# Nanobody substitutions against an Omphalotaceae protein

The target was an Omphalotaceae protein annotated "Tat pathway signal sequence", possibly a single domain of it.

Target: MVCTNFEPSPSLTSLVYSPAHTAFRYEVHQFSASFGSYITEYQGPPTEALDEKWHDLYRYGISQISGSEAEKLVDKTVPIPGDEDNYIISLEVFHQLHCLNLLRKSLYPDHYPTELFIHLEHCVDIIRQALLCNVDITPIPWRWSEFGQITVPRMDGSHGCVDFASIQKWAYDHQLRTEFNSSINLDLGSGVTSNQE

Starting nanobody: EVQLVESGGGLVQPGRSLTLSCAASGFTFSMYEMGWYRQAPGKQRELVAAISSGYTYYIDSVRGRFTISRDNAKNSIYLQMNSLRPEDTALYYCARMDRDPFPGSLRLYWGQGTQVTVSS

Computed backbone of the complex, before any changes:
């Protein structure tokens, strides 16, 4: 009998083939309470620095993969016009972060252009689905708050997480490398057509 | 107007080194991902190296030999090219890389290029 180290179970999102699977690394991550002196750099009224911080989370959200990787996908994707040995994908987490940023911006309608209501409804539902798909069962203990004179949940718990920086590095290493515009009809050269949102 | 001016190219023997420079103006330099592309005769332009605020990228044929860096105070990026090979012979372009993942685009703004020739 051979003793082995504990091997964690895959998350539900890892049961479907992804070329980014090789970038999975597990870590323990302590959440910020996101109040008072624990406000993070992702919070507050709009500034250029805040917008850059949010955009940086999903900036590399379009990836290119090889034809052999594309063949393994459950649902097929399109080749890159002018680089037809490579194919375009996006990882779900980057679209989810983009959606969350649209929701954040909608809190400041005097600062940001108005987003279409149906896009915001889509974003709410995508985040609902993501949370239900990757259920976080970390226990939240409750404690008495002398400041508030009330028992409140402790929001700074430690969680078992995938290392997001490793996923970002994978996305950067697989970033789209040739000029591309999904909104332009490329039938003149490639036959790729996209719809408006 | 975006301006990118490359310099530092030249004729060198195999195994030698060159440093390329790119001076940028007309935009807020620190906010943009930058890259080096190259075009050999009869070939398409290809990305060689890229640099963002948190990451660098290199194609396999140059990894370990080339190093991209940036100096935001000087609005400049650099490409240190070591152990040069004849296959590295190309016109090297500095590029500003405007990427937006949703709805999905990559727009490239080019400099005029600097020639690197590696031959004995």
């Amino acid at each position: 009998m051979v003793c082995t180290n504990f091997e964690p179970s895959p998350s539900l999102t890892s049961l479907v083939y992804s070329p980014a699977h090789t970038a999975f690394r597990y870590e323990v991550h302590q959440f910020s309470a996101s109040f008072g002196s624990y406000i993070t750099e992702y919070q507050g009224p709009p500034t250029e620095a805040l917008d850059e911080k949010w955009h940086d989370l999903y900036r590399y959200g379009i990836s290119q993969i090889s034809g052999s990787e594309a063949e393994k996908l459950v649902d097929k994707t399109v080749p890159i016009p002018g680089d037809e040995d490579n194919y375009i994908i996006s990882l779900e987490v980057f679209h989810q972060l983009h959606c969350l940023n649209l929701l954040r911006k909608s809190l400041y309608p005097d600062h940001y252009p108005t987003e279409l209501f149906i896009h915001l409804e889509h974003c709410v539902d995508i985040i609902r689905q993501a949370l239900l798909c990757n259920v976080d069962i970390t226990p939240i203990p409750w404690r008495w708050s002398e400041f508030g004179q009330i028992t409140v949940p402790r929001m700074d718990g430690s969680h078992g997480c995938v290392d997001f920086a490793s996923i970002q590095k994978w996305a950067y290493d697989h970033q789209l490398r040739t000029e591309f515009n999904s909104s332009i009809n490329l039938d003149l050269g490639s036959g790729v057509t996209s719809n408006q949102e | 107007e975006v301006q990118l001016v490359e310099s530092g190219g030249g004729l060198v023997q195999p195994g030698r080194s060159l440093t390329l420079s790119c001076a940028a103006s007309g935009f807020t330099f620190s906010m943009y991902e930058m890259g080096w592309y190259r075009q050999a005769p009869g070939k398409q332009r290809e990305l060689v190296a890229a640099i963002s605020s948190g990451y660098t990228y290199y194609i396999d044929s140059v990894r370990g030999r080339f190093t991209i860096s940036r100096d935001n105070a000087k609005n400049s990026i650099y490409l240190q090219m070591n152990s040069l090979r004849p296959e590295d012979t190309a016109l090297y372009y500095c590029a500003r890389m405007d990427r937006d993942p949703f709805p999905g685009s990559l727009r490239l703004y080019w400099g005029q290029g600097t020639q690197v020739t590696v031959s004995s």

The site centered on target Q168 to S182, a helix running into a loop, with a neighboring patch around target Y60 and F94. Numbering is sequential along each chain rather than by an antibody scheme. All structures and binding changes were computed, not measured.

## Design 1: G54→R/Y55→W

In CDR2, G54 had no stable contact, while Y55 lay against target Y60, Q168, K169 and Y172. The pair was predicted to improve binding and became the running best. R54 formed a salt bridge with target D56 and a hydrogen bond with target Q168. W55 kept tyrosine's neighbors, and its backbone bonded to target Y172. Either arginine's reach or the broader ring could have contributed.

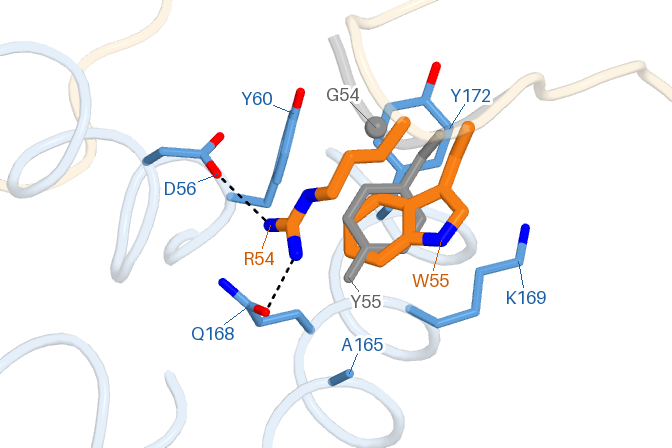
G54→R/Y55→W near target D56, Y60, Q168 and Y172, with old side chains gray, new ones orange and target residues blue. The close-ups each come from a single predicted structure, whose polar contacts are dashed; only those that persist from model to model count as bonds in the text.

## Design 2: S52→D/P101→E

S52 in CDR2 rested on target Y172, and P101 in CDR3 on target Y58, R59, G61 and I62. These substitutions were expected to help and were carried forward. D52 hydrogen-bonded to target Y60, and E101 to target H55. Both carboxylates apparently found suitable donors, though their contributions could not be separated.

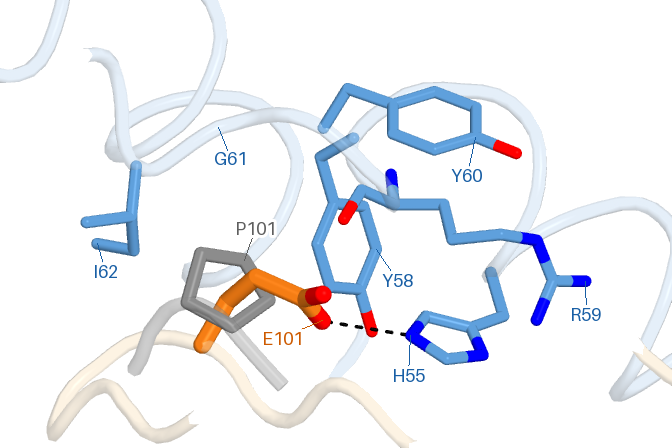
P101→E beside target H55, R59 and I62.

## Design 3: D52→L

D52 bonded to target Y60 and touched target Y172. With leucine, the nanobody was predicted to bind far worse than the running best. L52 exchanged both contacts for packing against target R59. Its side chain cannot hydrogen-bond, which suggests that this position suited a small polar group.

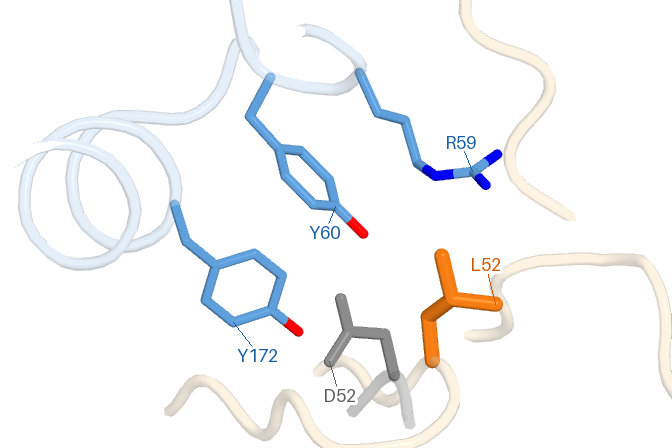
D52→L among target R59, Y60 and Y172.

## Design 4: M97→F

M97 in CDR3 only grazed target Q175. Phenylalanine was predicted to be helpful and joined the running best. Its ring replaced binder Y57 against target R177, which also gained a salt bridge with binder E33. Aromatic faces pair well with arginine, so F97 may have held that side chain within reach of the acid.

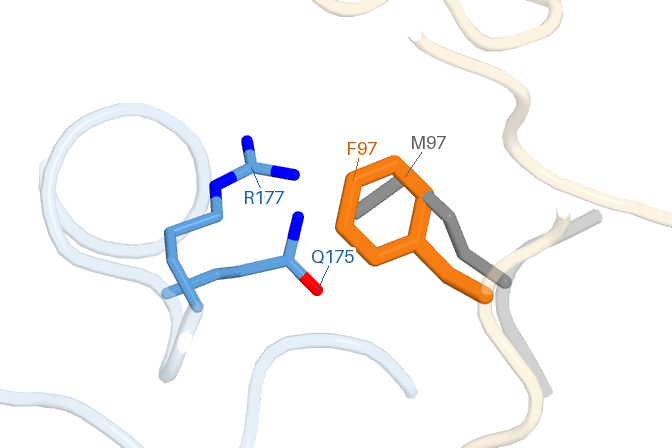
M97→F near target Q175 and R177.

## Design 5: E33→D/T56→F

E33 in CDR1 hydrogen-bonded to target Y172 and Q175 and paired with target R177; T56 skimmed the target helix. The changes were expected to hurt and were dropped. D33 merely touched target Y60, while the backbone of F56 bonded to target K169. Aspartate kept the charge but was probably too short to reach glutamate's partners.

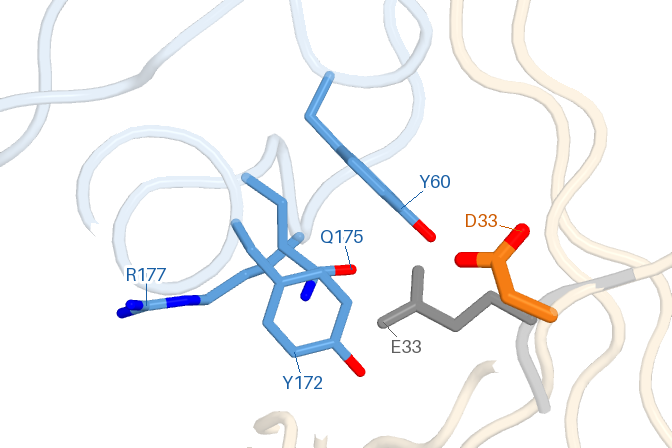
E33→D with target Y60, Y172, Q175 and R177.

## Design 6: A50→I/R54→V

In CDR2, A50 made marginal contact with target Y172 and R177, and R54 bonded to target Q168. This design was predicted to bind worse than the running best. I50 pressed against target Y172 and Q175, V54 found no lasting partner, and target R177 lost binder E33 and F97. Crowding at 50 or the missing bond at 54 could explain it.

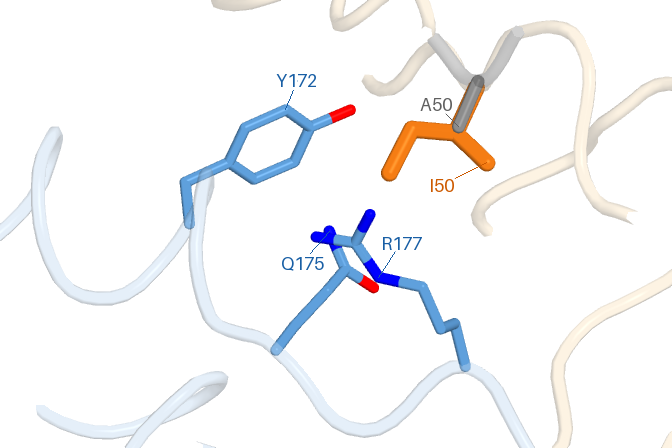
A50→I beside target Y172, Q175 and R177.

## Design 7: Y57→F/L108→Y

Y57 in CDR2 sat against target Y172 and D173, and L108 in CDR3 against target E179. The pair was predicted to impair binding severely and was set aside. The nanobody shifted: F57 moved from target Y172 onto R177, Y108 lacked leucine's backbone bond to target E179, and binder E33 lost its salt bridge. Either substitution might have driven the rearrangement.

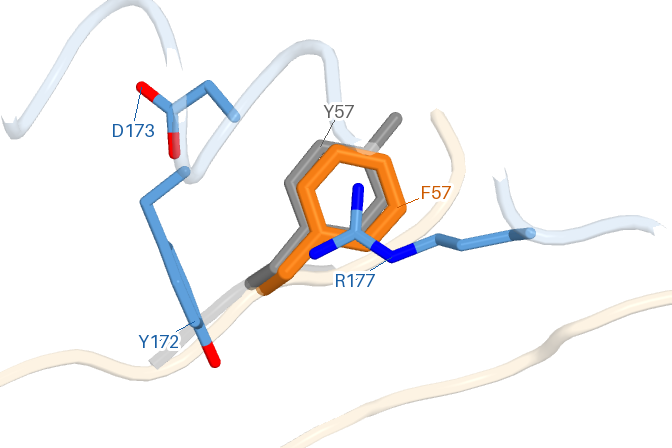
Y57→F near target Y172, D173 and R177.

## Design 8: E101→D/G104→S

E101 bonded to target H55 and leaned on target R59, while G104 brushed target I62, F180 and S182. Predicted binding was far worse, leaving the running best unchanged. D101 gained a salt bridge with target K105, and S104 made backbone bonds to target S182, but binder R99 lost its bond to target L176. The new contacts may have come at the cost of distorting CDR3.

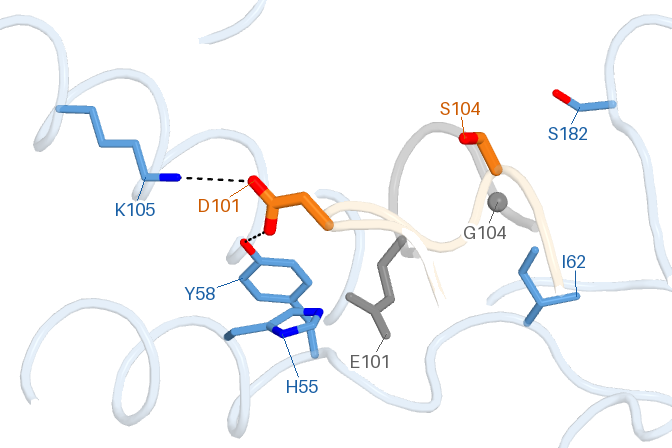
E101→D/G104→S near target H55, Y58, K105 and S182, with the old binder overlaid on the new pose.

## Design 9: E33→Q/L108→G

E33 engaged target Y172, Q175 and R177, and L108 lay along target E179. Together the substitutions were predicted to be very harmful, and neither was kept. Q33 preserved the hydrogen bonds without the salt bridge, and G108 the backbone bond without the packing. Lost charge, lost surface and glycine's flexibility were all plausible causes.

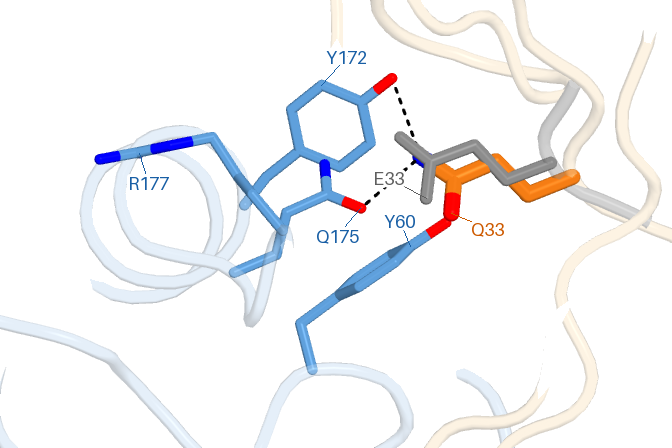
E33→Q among target Y60, Y172, Q175 and R177.

## Design 10: R107→N

R107 in CDR3 scarcely reached target E179. Asparagine was predicted to be harmless but brought no gain, so arginine stayed. N107 was equally peripheral, suggesting that neither side chain mattered much to the interface.

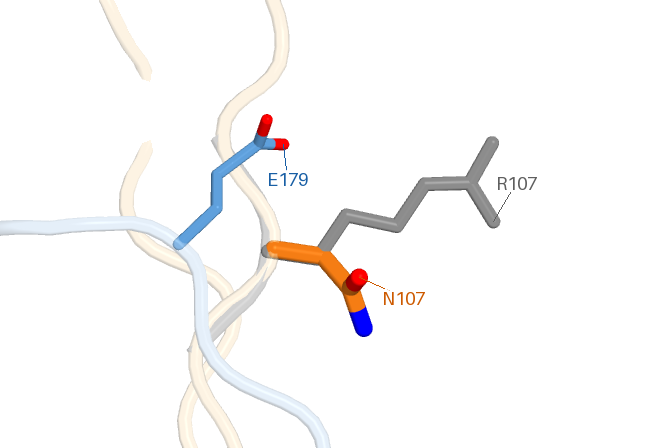
R107→N beside target E179.

## Design 11: P103→N/S105→V

In CDR3, P103 lightly touched target S182, as S105 did target F180 and N181. The pair was expected to hurt greatly and was discarded. N103 gained a backbone bond to target S182 and V105 remained marginal, while binder F102 left target G61, S90 and F94 and met target H119. The original residues may have shaped the loop that positioned this ring.

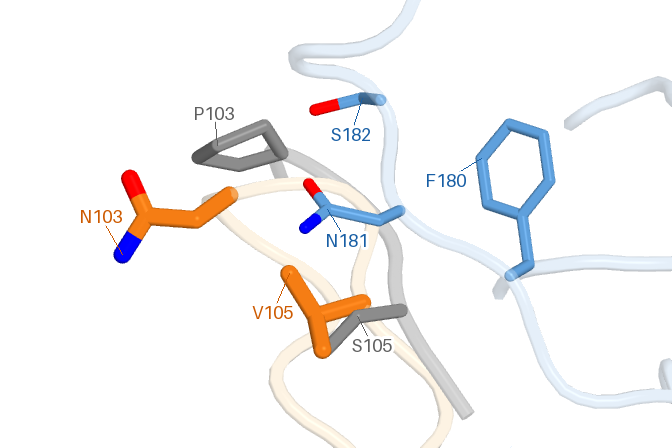
P103→N/S105→V along target F180, N181 and S182.

## Design 12: A50→L/R99→M

A50 was loosely adjacent to target Y172 and R177; R99 in CDR3 bonded to target Q175 and the backbone of target L176. The combination was predicted to impair binding and was not retained. L50 met target Q175, M99 turned to target I62, and binder E33 lost its salt bridge. Nonpolar packing seemingly could not replace the polar links.

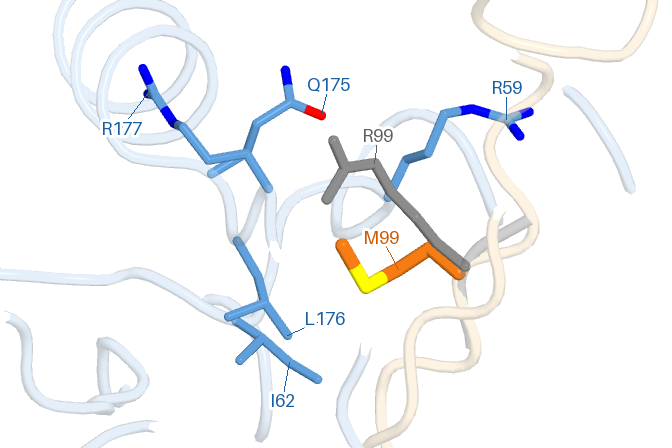
R99→M with target I62, Q175 and L176.

## Design 13: E101→D/F102→W

E101 contacted target H55 and R59, and F102 nestled among target G61, S90, F94, H95 and H98. This variant was predicted to bind worse than the running best. W102 kept most of those neighbors, but D101 switched to target Y58. As in design 8, binder R99 lost target L176, casting suspicion on the shorter acid, although it was never tested alone.

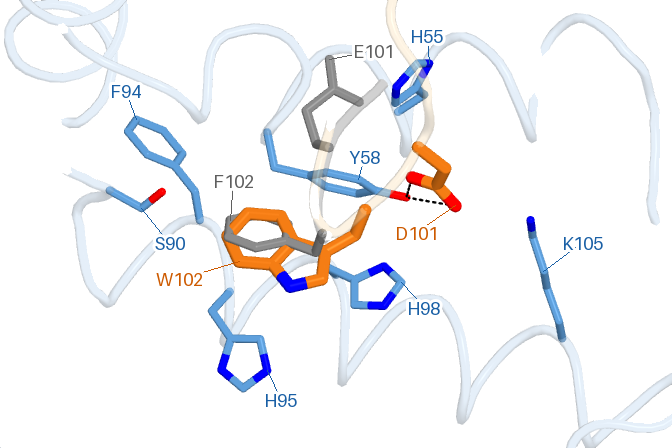
E101→D/F102→W near target H55, Y58, F94 and H98.

## Design 14: Y57→N/F97→L

Y57 covered target Y172 and D173, and F97 lay on target R177. Replacing both rings was predicted to be harmful, so they stayed. N57 kept its neighbors and bonded to the backbone of target D173, whereas L97 had no stable contact. Binder E33 lost its salt bridge, consistent with F97 having supported it.

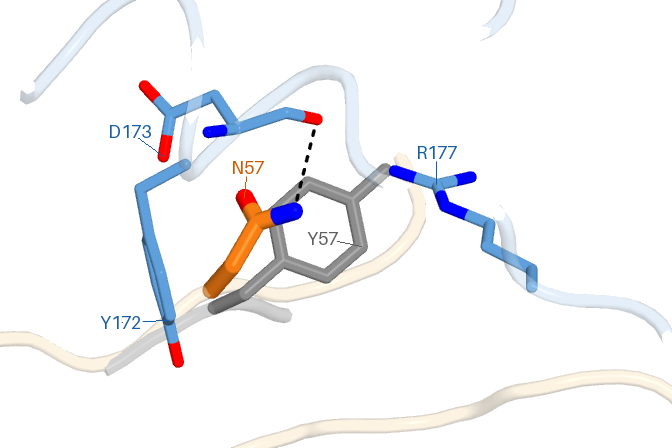
Y57→N beside target Y172, D173 and R177.

## Design 15: R99→Q

R99 bonded to target Q175 and L176 despite lying near the positive target R177. Glutamine was expected to hurt and was not adopted. Q99 removed the like-charge pairing but lost both bonds and settled against target Y60. Arginine's length and hydrogen bonding probably outweighed any repulsion.

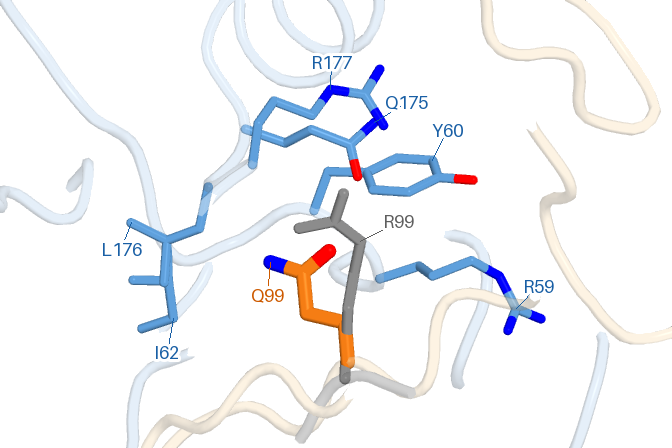
R99→Q among target Y60, Q175, L176 and R177.

## Design 16: E33→Q/R99→F

E33 and R99 together engaged target Y172, Q175, L176 and R177. Changing both was predicted to impair binding, and the running best stood. Q33 again kept its hydrogen bonds without the salt bridge, while F99 rested on target Y60 and Q175 without bonding. Either polar loss could have been responsible.

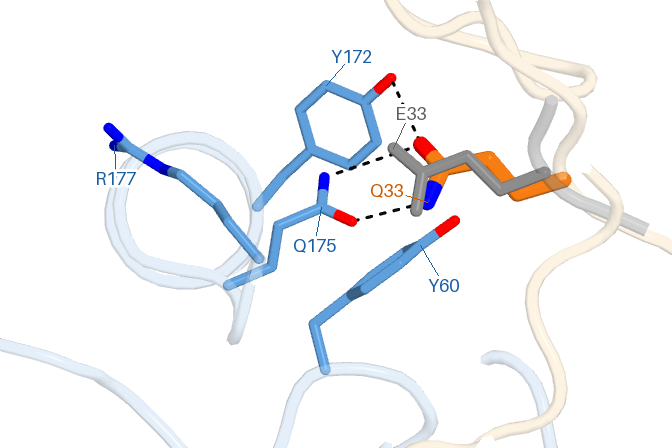
E33→Q near target Y60, Y172, Q175 and R177.

## What the predictions favored

Design 4 ranked best overall. Carrying S52→D/G54→R/Y55→W/M97→F/P101→E, it was predicted to bind far better than the start.

Final nanobody: EVQLVESGGGLVQPGRSLTLSCAASGFTFSMYEMGWYRQAPGKQRELVAAIDSRWTYYIDSVRGRFTISRDNAKNSIYLQMNSLRPEDTALYYCARFDRDEFPGSLRLYWGQGTQVTVSS

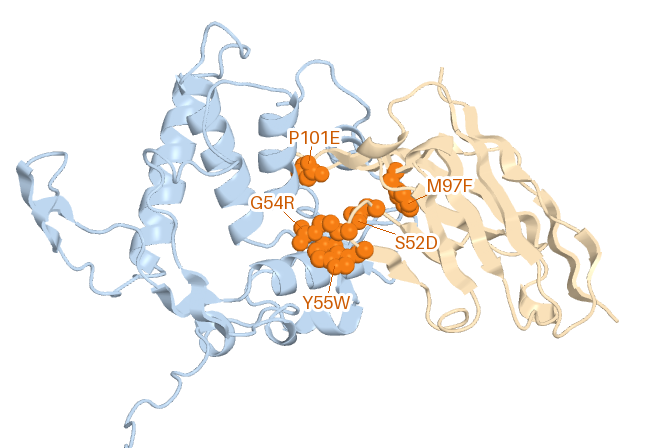
The final complex, with the target pale blue, the binder pale orange and side chains that differ from the start as orange spheres.

The predictions favored a polar network flanked by rings. Around target Y172 to R177, that meant a long acid at binder position 33, arginine at 99 and aromatics at 55, 57 and 97. Binder D52, R54 and E101 added hydrogen bonds to target Y60, Q168 and H55, respectively. Binder F102 occupied the patch around target F94, while binder L106 and L108 lined the target loop.

Single substitutions gave the clearest support to binder D52, F97 and R99, and showed that 107 tolerated asparagine; the other preferences rested on pairs or on contacts alone. The predictions argued against leucine at 52 and neutral residues at 99 and, less certainly, against shorter acids at 33 or 101, a neutral 33, bulk at 50 and changes to the turn at 103 to 105.